User: How can an antibody grip a site where acidic helix residues sit beside loops mixing positive charges with hydrophobic side chains? My target is arsenate reductase from Micrococcales.
Target: MTTAAAITKPTVLFICQHNAGRSQLGAHLLDVVAPGEFVSTSAGLKPAAEINPVVAESLHELGVDTSAARPRLVTEDDLADADVVVVMKPGLALPGPVAGRLVEWEFPNPEEWDLDGVRGMRDAVAAQVRELAADLTAAR
Starting Fv: VH: QVQLVQSGAEVKKPGSSVKVSCKASGGSFSSHKIHWVRQAPGQGLEWIGRIYPAKGSTNYNQKFKGRATITADKSTSTAYMELSSLRSEDTAVYYCAREDKPTPGLLDYWGQGTLVTVSS VL: QIQLTQSPSSLSASVGDRVTITCSASSSDITIYWYQQKPGKAPKAWIYYDSFLASGVPSRFSGSGSGTDYTLTISSLQPEDFATYYCQQGYRLPWTFGGGTKVEIK

Structure prediction before any mutation:
Amino acid sequence: MTTAAAITKPTVLFICQHNAGRSQLGAHLLDVVAPGEFVSTSAGLKPAAEINPVVAESLHELGVDTSAARPRLVTEDDLADADVVVVMKPGLALPGPVAGRLVEWEFPNPEEWDLDGVRGMRDAVAAQVRELAADLTAAR
Amino acid sequence: QVQLVQSGAEVKKPGSSVKVSCKASGGSFSSHKIHWVRQAPGQGLEWIGRIYPAKGSTNYNQKFKGRATITADKSTSTAYMELSSLRSEDTAVYYCAREDKPTPGLLDYWGQGTLVTVSS
Amino acid sequence: QIQLTQSPSSLSASVGDRVTITCSASSSDITIYWYQQKPGKAPKAWIYYDSFLASGVPSRFSGSGSGTDYTLTISSLQPEDFATYYCQQGYRLPWTFGGGTKVEIK
């Protein structure tokens, strides 16, 4: 019986400008709220050198290890392979068409925020990610 | 560490085909996209296409569509590029290269190159 | 699709000189990589995401740019920097390379 091989975890790709804040929150929090259910990834249009330290600290408070997190570029090739693409703000100029489902969210850039502000965004993103996970599960 | 070893040089006649192999070792094979890039003598670099072995998906430069076929064998960690209907303008060094997984768009390891000469 | 035009096509400079190579893109809002290639050898990854040095690349190299105009700079040219440098984009398909800039030491 080969039905188990036909059930592939959906790839969810979170995109923001620098892949240092918002999209890192999205990707890591999806693994927190729906462990093992998705292949969670993130990227940016102009990747920063590293994850935002305050964003990383906010995730650490939830027991999330971000030591392997590296900002990376989104490419047209990535968009062709993703099942779900989540943009963290409207109007990002993506490198090509989204082959799968496109989800648009709106979160401000947390780059200069302190930890209290980032905690607020983290919790708001977690709520949105929880709704997304439920929606994706129901649509299957 | 990561090595990409290519098959040896070939001399071909116009109208024939060539298949170049690229064996990877020292790293994960199926999770990295493998690209093919050629360089005509004294000329620059030209992208042919790529394969993602984990999915079996390919993308080709439209210039080579219909003539280039890129495949992979996960059991031997080997990628292949076949170019058909060869012309003298296809004379070049053909490289395979691995796309760095943390750094999309970057070719971090290259094979030694395979010279393909097309002459009558 | 995206054309990358490198300038100059070749240059000669003395050891210790500051060298600047340009790469001009036909479209804005892309990301540029750079490769170093010595004669008879495969290219080596050199600079990624416009400005980050690949592992083992000397700090005398730098990359910069935005929009359509990008540069690779060598602050003090050394004998081992004699090579051809290529810019590349993998942001959109098909991937494209610049025509190369050959750096020769006088």
């Amino acid at each position: 019986m080969t039905t188990a091989a036909a059930i592939t975890k959906p790839t969810v790709l979170f995109i923001c400008q620098h892949n240092a804040g918002r999209s890192q929150l999205g990707a890591h929090l999806l693994d927190v709220v729906a462990p093992g259910e998705f292949v969670s990834t993130s990227a940016g249009l102009k990747p920063a050198a590293e994850i935002n330290p305050v964003v990383a600290e906010s995730l650490h408070e939830l027991g999330v290890d971000t030591s392997a997190a590296r900002p990376r570029l989104v490419t047209e090739d990535d968009l062709a392979d993703a099942d779900v693409v989540v943009v963290m703000k409207p109007g990002l100029a993506l490198p090509g068409p989204v082959a799968g489902r496109l989800v648009e969210w709106e979160f401000p850039n947390p780059e200069e925020w302190d930890l209290d502000g980032v905690r607020g965004m983290r919790d708001a993103v977690a709520a949105q990610v929880r709704e997304l996970a439920a929606d994706l599960t129901a649509a299957r | 560490q990561v090595q990409l070893v290519q098959s040896g040089a070939e001399v071909k006649k116009p109208g024939s085909s060539v298949k170049v192999s690229c064996k990877a070792s020292g790293g994960s094979f199926s999770s990295h996209k493998i690209h093919w890039v050629r360089q005509a003598p004294g000329q620059g670099l030209e992208w042919i296409g790529r394969i993602y072995p984990a999915k079996g998906s390919t993308n080709y430069n439209q210039k080579f569509k219909g003539r280039a076929t890129i495949t992979a064998d996960k059991s031997t960690s080997t990628a292949y590029m076949e170019l058909s209907s060869l012309r003298s303008e296809d004379t070049a060094v053909y490289y395979c290269a691995r796309e760095d997984k943390p750094t999309p768009g970057l070719l971090d390891y290259w094979g030694q190159g395979t010279l393909v000469t097309v002459s009558s | 699709q995206i054309q990358l035009t490198q300038s100059p096509s070749s240059l000669s400079a003395s050891v210790g000189d500051r060298v600047t190579i340009t790469c001009s893109a036909s479209s804005s809002d892309i990301t540029i990589y750079w490769y170093q290639q010595k004669p008879g050898k495969a290219p080596k990854a050199w600079i990624y995401y416009d400005s980050f040095l690949a592992s083992g690349v000397p700090s005398r190299f730098s990359g910069s740019g935005s929009g359509t105009d990008y540069t690779l700079t060598i602050s003090s040219l050394q004998p081992e920097d004699f090579a051809t440098y290529y810019c590349q984009q993998g942001y959109r398909l098909p991937w494209t390379f610049g025509g190369g800039t050959k750096v020769e030491i006088k």

Model: It must complement the charges and cover nonpolar surface without stranding polar groups away from water. All structures and binding outcomes here are computed predictions, not measurements. H: and L: mark the antibody's heavy and light chains, each numbered sequentially; unprefixed residues are the target's.

User: What does L:T31->D do to the interaction?

Model: It is predicted to loosen it greatly. In CDR-L1, L:T31 rests against L73. The candidate has no reliable pose, but a carboxylate beside leucine is plausibly costly to desolvate.

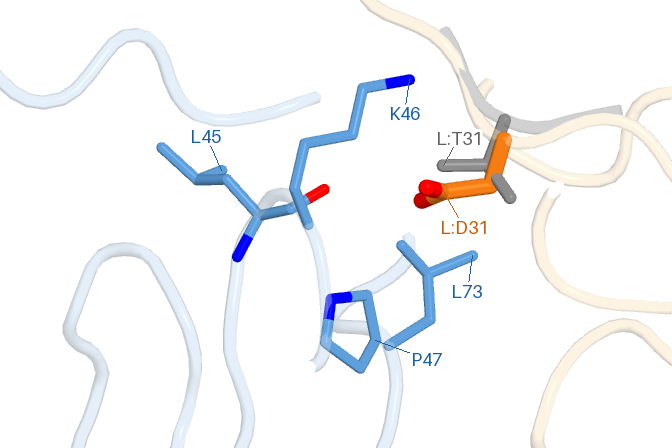
L:T31->D is overlaid on the parent's pose, with the old side chain gray, the new orange, and target L45, K46, P47 and L73 blue. Dashes in these pictures mark polar contacts in a single prediction; the text follows the consensus of the predictions, so the two can differ.

User: How does H:P102->D/L:Y91->F affect the favourability of binding?

Model: Predicted favourability goes up, making this the parent for subsequent changes. H:P102 grazes R70 and R72; aspartate grazes only R72. In CDR-L3, phenylalanine loses L:Y91's hydrogen bonds to the A93 and E76 backbones, keeps L73 and P95, and adds L45. Shedding the hydroxyl may suit this hydrophobic patch, though neither change can be credited alone.

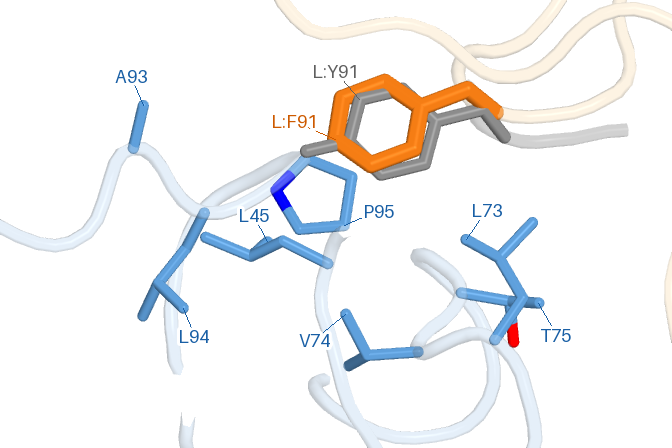
L:Y91->F is shown among L45, L73, A93 and P95.

User: Would swapping the parent for H:P104->D/L:R92->N improve our hit?

Model: No, it is a large predicted setback. H:P104 lies against R72, while L:R92 touches P95 and hydrogen-bonds to its backbone. The candidate cannot be placed reliably, and either change could be responsible.

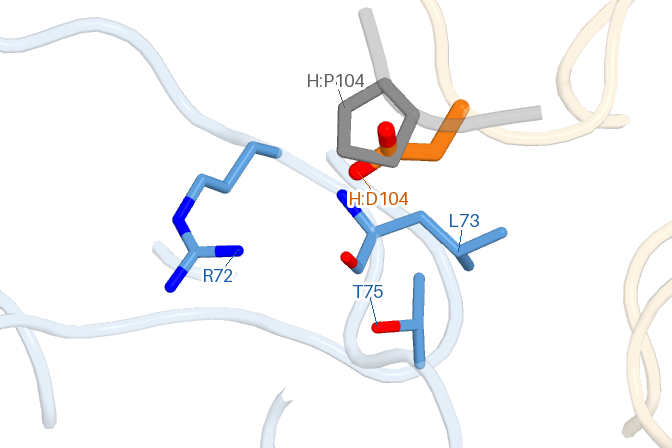
H:P104->D is shown near R72, L73 and T75.

User: Can L:R92->K be regarded as beneficial for engagement?

Model: No, it is inconsequential in the model. Lysine only brushes P95, losing the hydrogen bond, and L:L93 stops packing against E76. Those contacts seem dispensable; the parent keeps arginine.

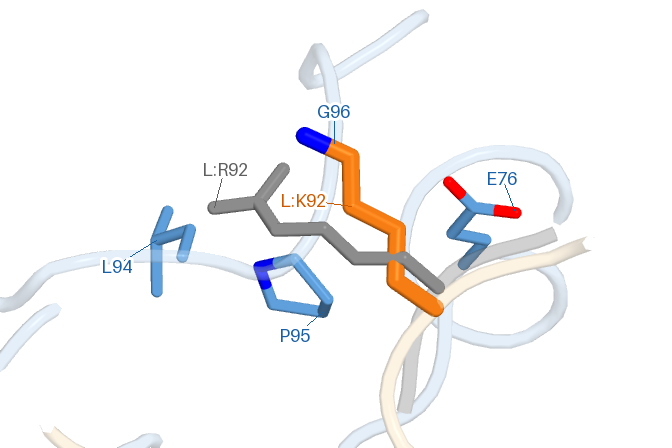
L:R92->K is shown with E76, L94, P95 and G96.

User: Does L:G90->A gain or lose affinity?

Model: Neither; predicted affinity is about the same, so glycine stays. Neither residue makes steady target contact, and CDR-L3 apparently accommodates the methyl group.

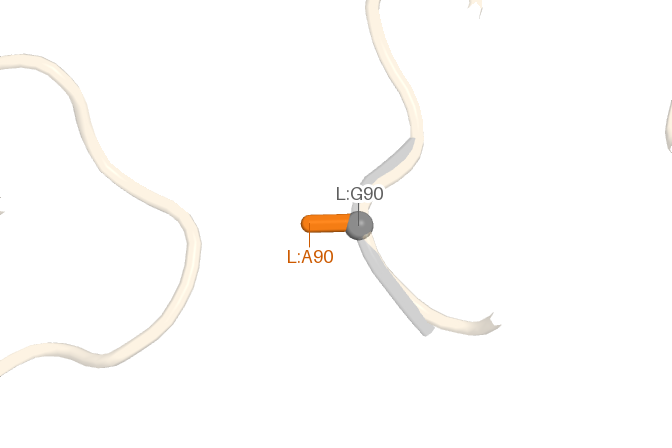
L:G90->A is shown with no target residue close enough to draw.

User: Is L:D50->Y worth synthesizing for tighter binding?

Model: No, it is expected to bind far worse. In CDR-L2, L:D50 forms a salt bridge with K46. No dependable pose emerges with tyrosine, probably because a bulky neutral ring cannot replace that charge pairing.

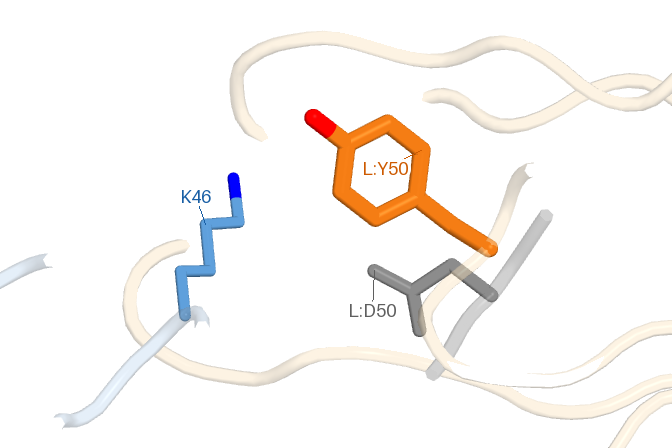
L:D50->Y is shown beside K46.

User: Say what L:D29->N does to the interaction.

Model: Nothing notable; the modelled interaction holds, although L:L93's packing against E76 lapses. Neither aspartate nor asparagine contacts the target consistently here, suggesting this charge matters little. The parent stands.

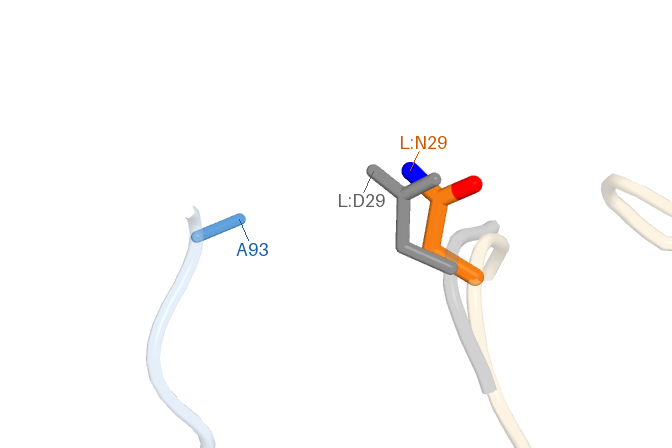
L:D29->N is shown near A93.

User: How is binding favourability affected by L:F52->N?

Model: It drops sharply in the prediction. The L:F52 ring covers A48 and A49. Small, polar asparagine presumably cannot supply that nonpolar cover, though there is no trustworthy pose to inspect.

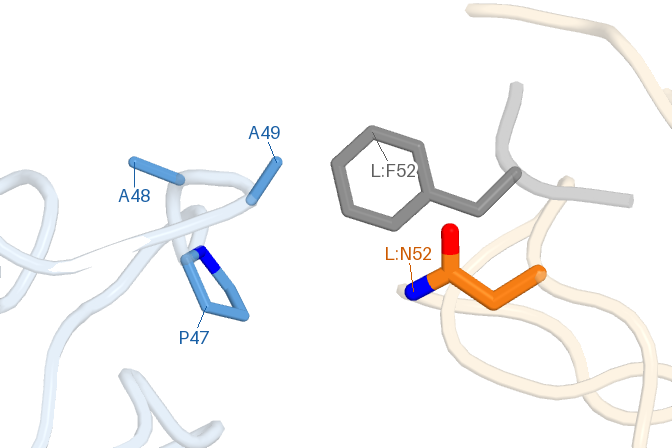
L:F52->N is shown with P47, A48 and A49.

User: Would replacing the parent with the L:Y33->T candidate improve our hit?

Model: Yes, an improvement is predicted, and it becomes the parent. Tyrosine only skims L73, and threonine makes no lasting target contact, so the contacts do not explain the gain.

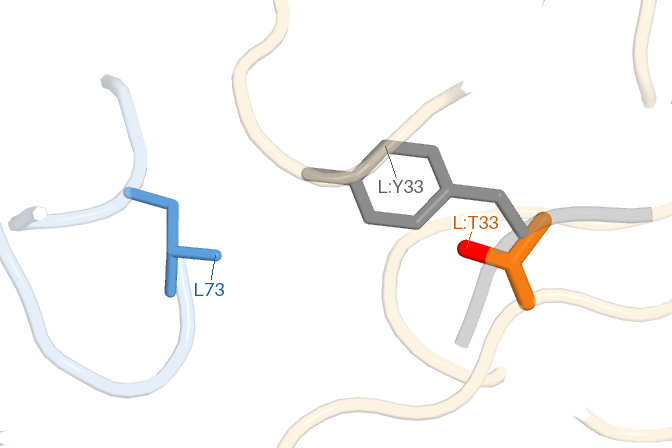
L:Y33->T is shown near L73.

User: Is L:I30->Y beneficial for engaging the target?

Model: No, it is computed to be detrimental. The backbone hydrogen bond to K46 survives, and L:L93 gains one to E76, but L73 loses its packing with L:T31 and its hydrogen bond from L:Y49. The larger ring may disturb its neighbours.

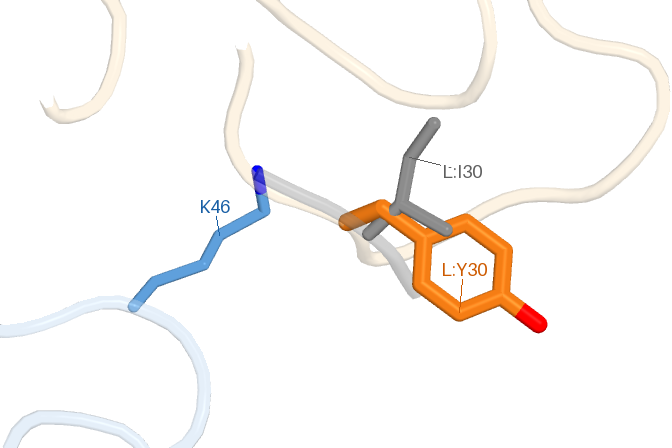
L:I30->Y is shown beside K46.

User: Tell me whether L:Y49->G gains or loses affinity.

Model: It loses predicted affinity. This CDR-L2 tyrosine presses against P47 and L73 and hydrogen-bonds to the L73 backbone; glycine does neither. The pose shifts, breaking the contacts of L:I30 with K46 and H:P104 with T75. New salt bridges from H:K33 and H:R50 to D81 apparently cannot compensate.

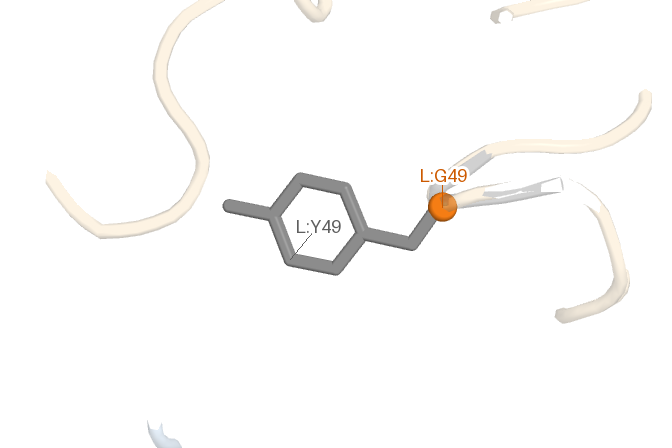
L:Y49->G is shown with the parent overlaid on the new pose and no target residue close enough to draw.

User: If I want tighter binding, is L:F91->V worth making?

Model: No, weaker binding is expected. Valine keeps L73 and P95 and adds a backbone hydrogen bond with E76, but no longer reaches L45. Heavy-chain contacts also rearrange, bringing H:E99 near the like-charged D77. The ring's reach probably helps fill this patch.

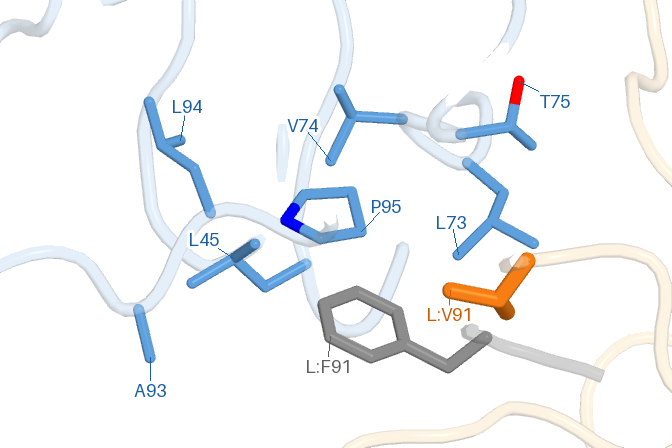
L:F91->V is shown among L45, L73, L94 and P95.

User: What does H:R50->W do to the interaction?

Model: It loosens the modelled interaction. This CDR-H2 arginine forms a salt bridge with D77, which tryptophan merely grazes. The acidic helix seems to need charge here more than bulk.

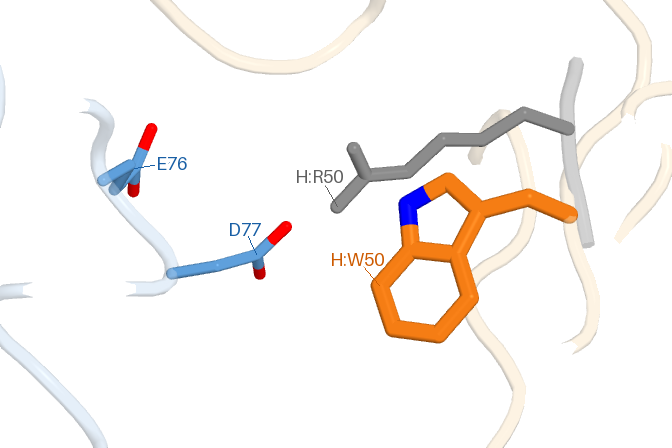
H:R50->W is shown with E76 and D77.

User: How does L:F52->R affect thermodynamic favourability?

Model: Computed favourability falls steeply. Arginine trades packing against A48 and A49 for hydrogen bonds to the P47 and A48 backbones. Heavy-chain salt bridges rearrange, and L:Y70 loses its hydrogen bond to K46. Together with asparagine, this suggests polar groups substitute poorly for the ring.

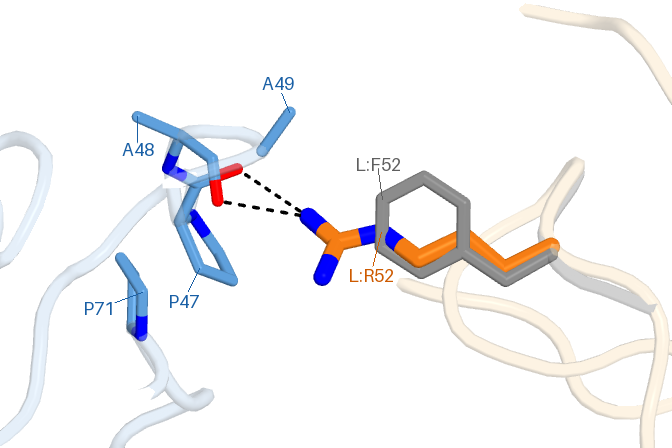
L:F52->R is shown near P47, A48, A49 and P71, with the parent overlaid on the new pose.

User: Would swapping the parent for L:I30->D/L:F91->Y improve our hit?

Model: No, a setback is predicted. Aspartate keeps the backbone hydrogen bond to K46, while tyrosine gains one to A93 but leaves L45. The H:R50 bridge to D77 and the L:Y49 hydrogen bond to L73 also disappear. This fits a preference for phenylalanine, but the aspartate could also be responsible.

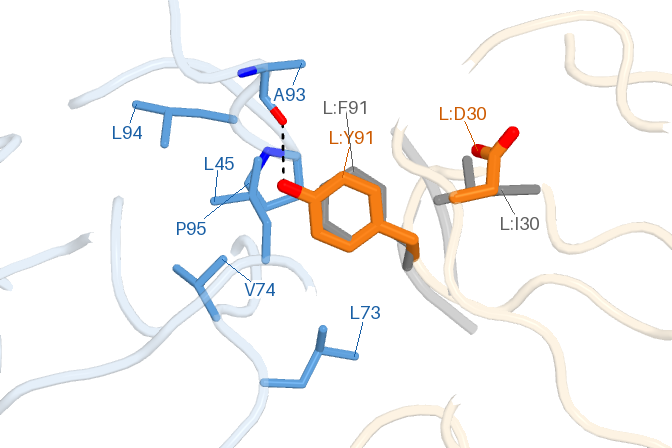
L:I30->D/L:F91->Y is shown with L45, L73, A93 and P95.

User: Can L:L93->S be regarded as beneficial for engagement?

Model: Yes, it is predicted to be beneficial and is carried forward. Leucine simply leans against E76, whereas serine hydrogen-bonds to it through both backbone and side chain. A small donor likely suits glutamate better, even though L:F91 loses contact with L73.

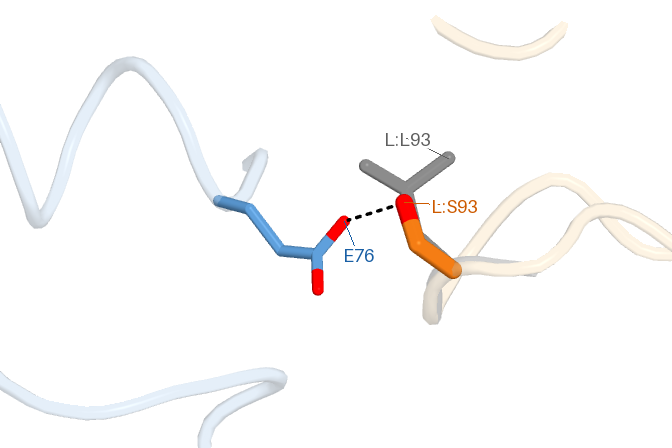
L:L93->S is shown beside E76.

User: Which candidate is best overall?

Model: The one carrying H:P102->D/L:Y33->T/L:Y91->F/L:L93->S, predicted to bind far better than the start, with a confidently modelled interface.
Final Fv: VH: QVQLVQSGAEVKKPGSSVKVSCKASGGSFSSHKIHWVRQAPGQGLEWIGRIYPAKGSTNYNQKFKGRATITADKSTSTAYMELSSLRSEDTAVYYCAREDKDTPGLLDYWGQGTLVTVSS VL: QIQLTQSPSSLSASVGDRVTITCSASSSDITITWYQQKPGKAPKAWIYYDSFLASGVPSRFSGSGSGTDYTLTISSLQPEDFATYYCQQGFRSPWTFGGGTKVEIK

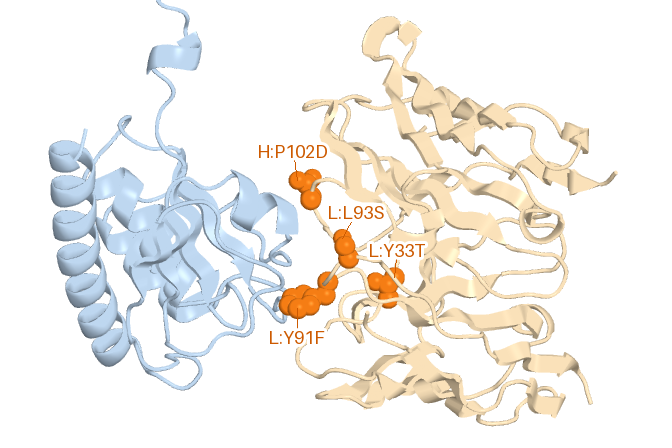
The final complex shows the target in pale blue, the binder in pale orange, and side chains differing from the start as orange spheres.

User: What does this target want from a binder?

Model: The predictions favor aromatic rings against the loops: L:Y49 on P47 and L73, L:F52 on A48 and A49, and L:F91 on L45, L94 and P95. They also favor complementary charges, with L:D50 meeting K46, H:K33 and H:R50 meeting D77, and H:K55 meeting D81. A small hydrogen-bond donor, L:S93, suits E76, and threonine is preferred over tyrosine at L:33, for unclear reasons.

Conservative changes at L:D29, L:G90 and L:R92 look neutral. The predictions argue against aspartate at L:31, tyrosine at L:30, polar replacements for L:F52, shrinking L:Y49 or L:F91, and trading the salt bridges of L:D50 or H:R50 for aromatic bulk.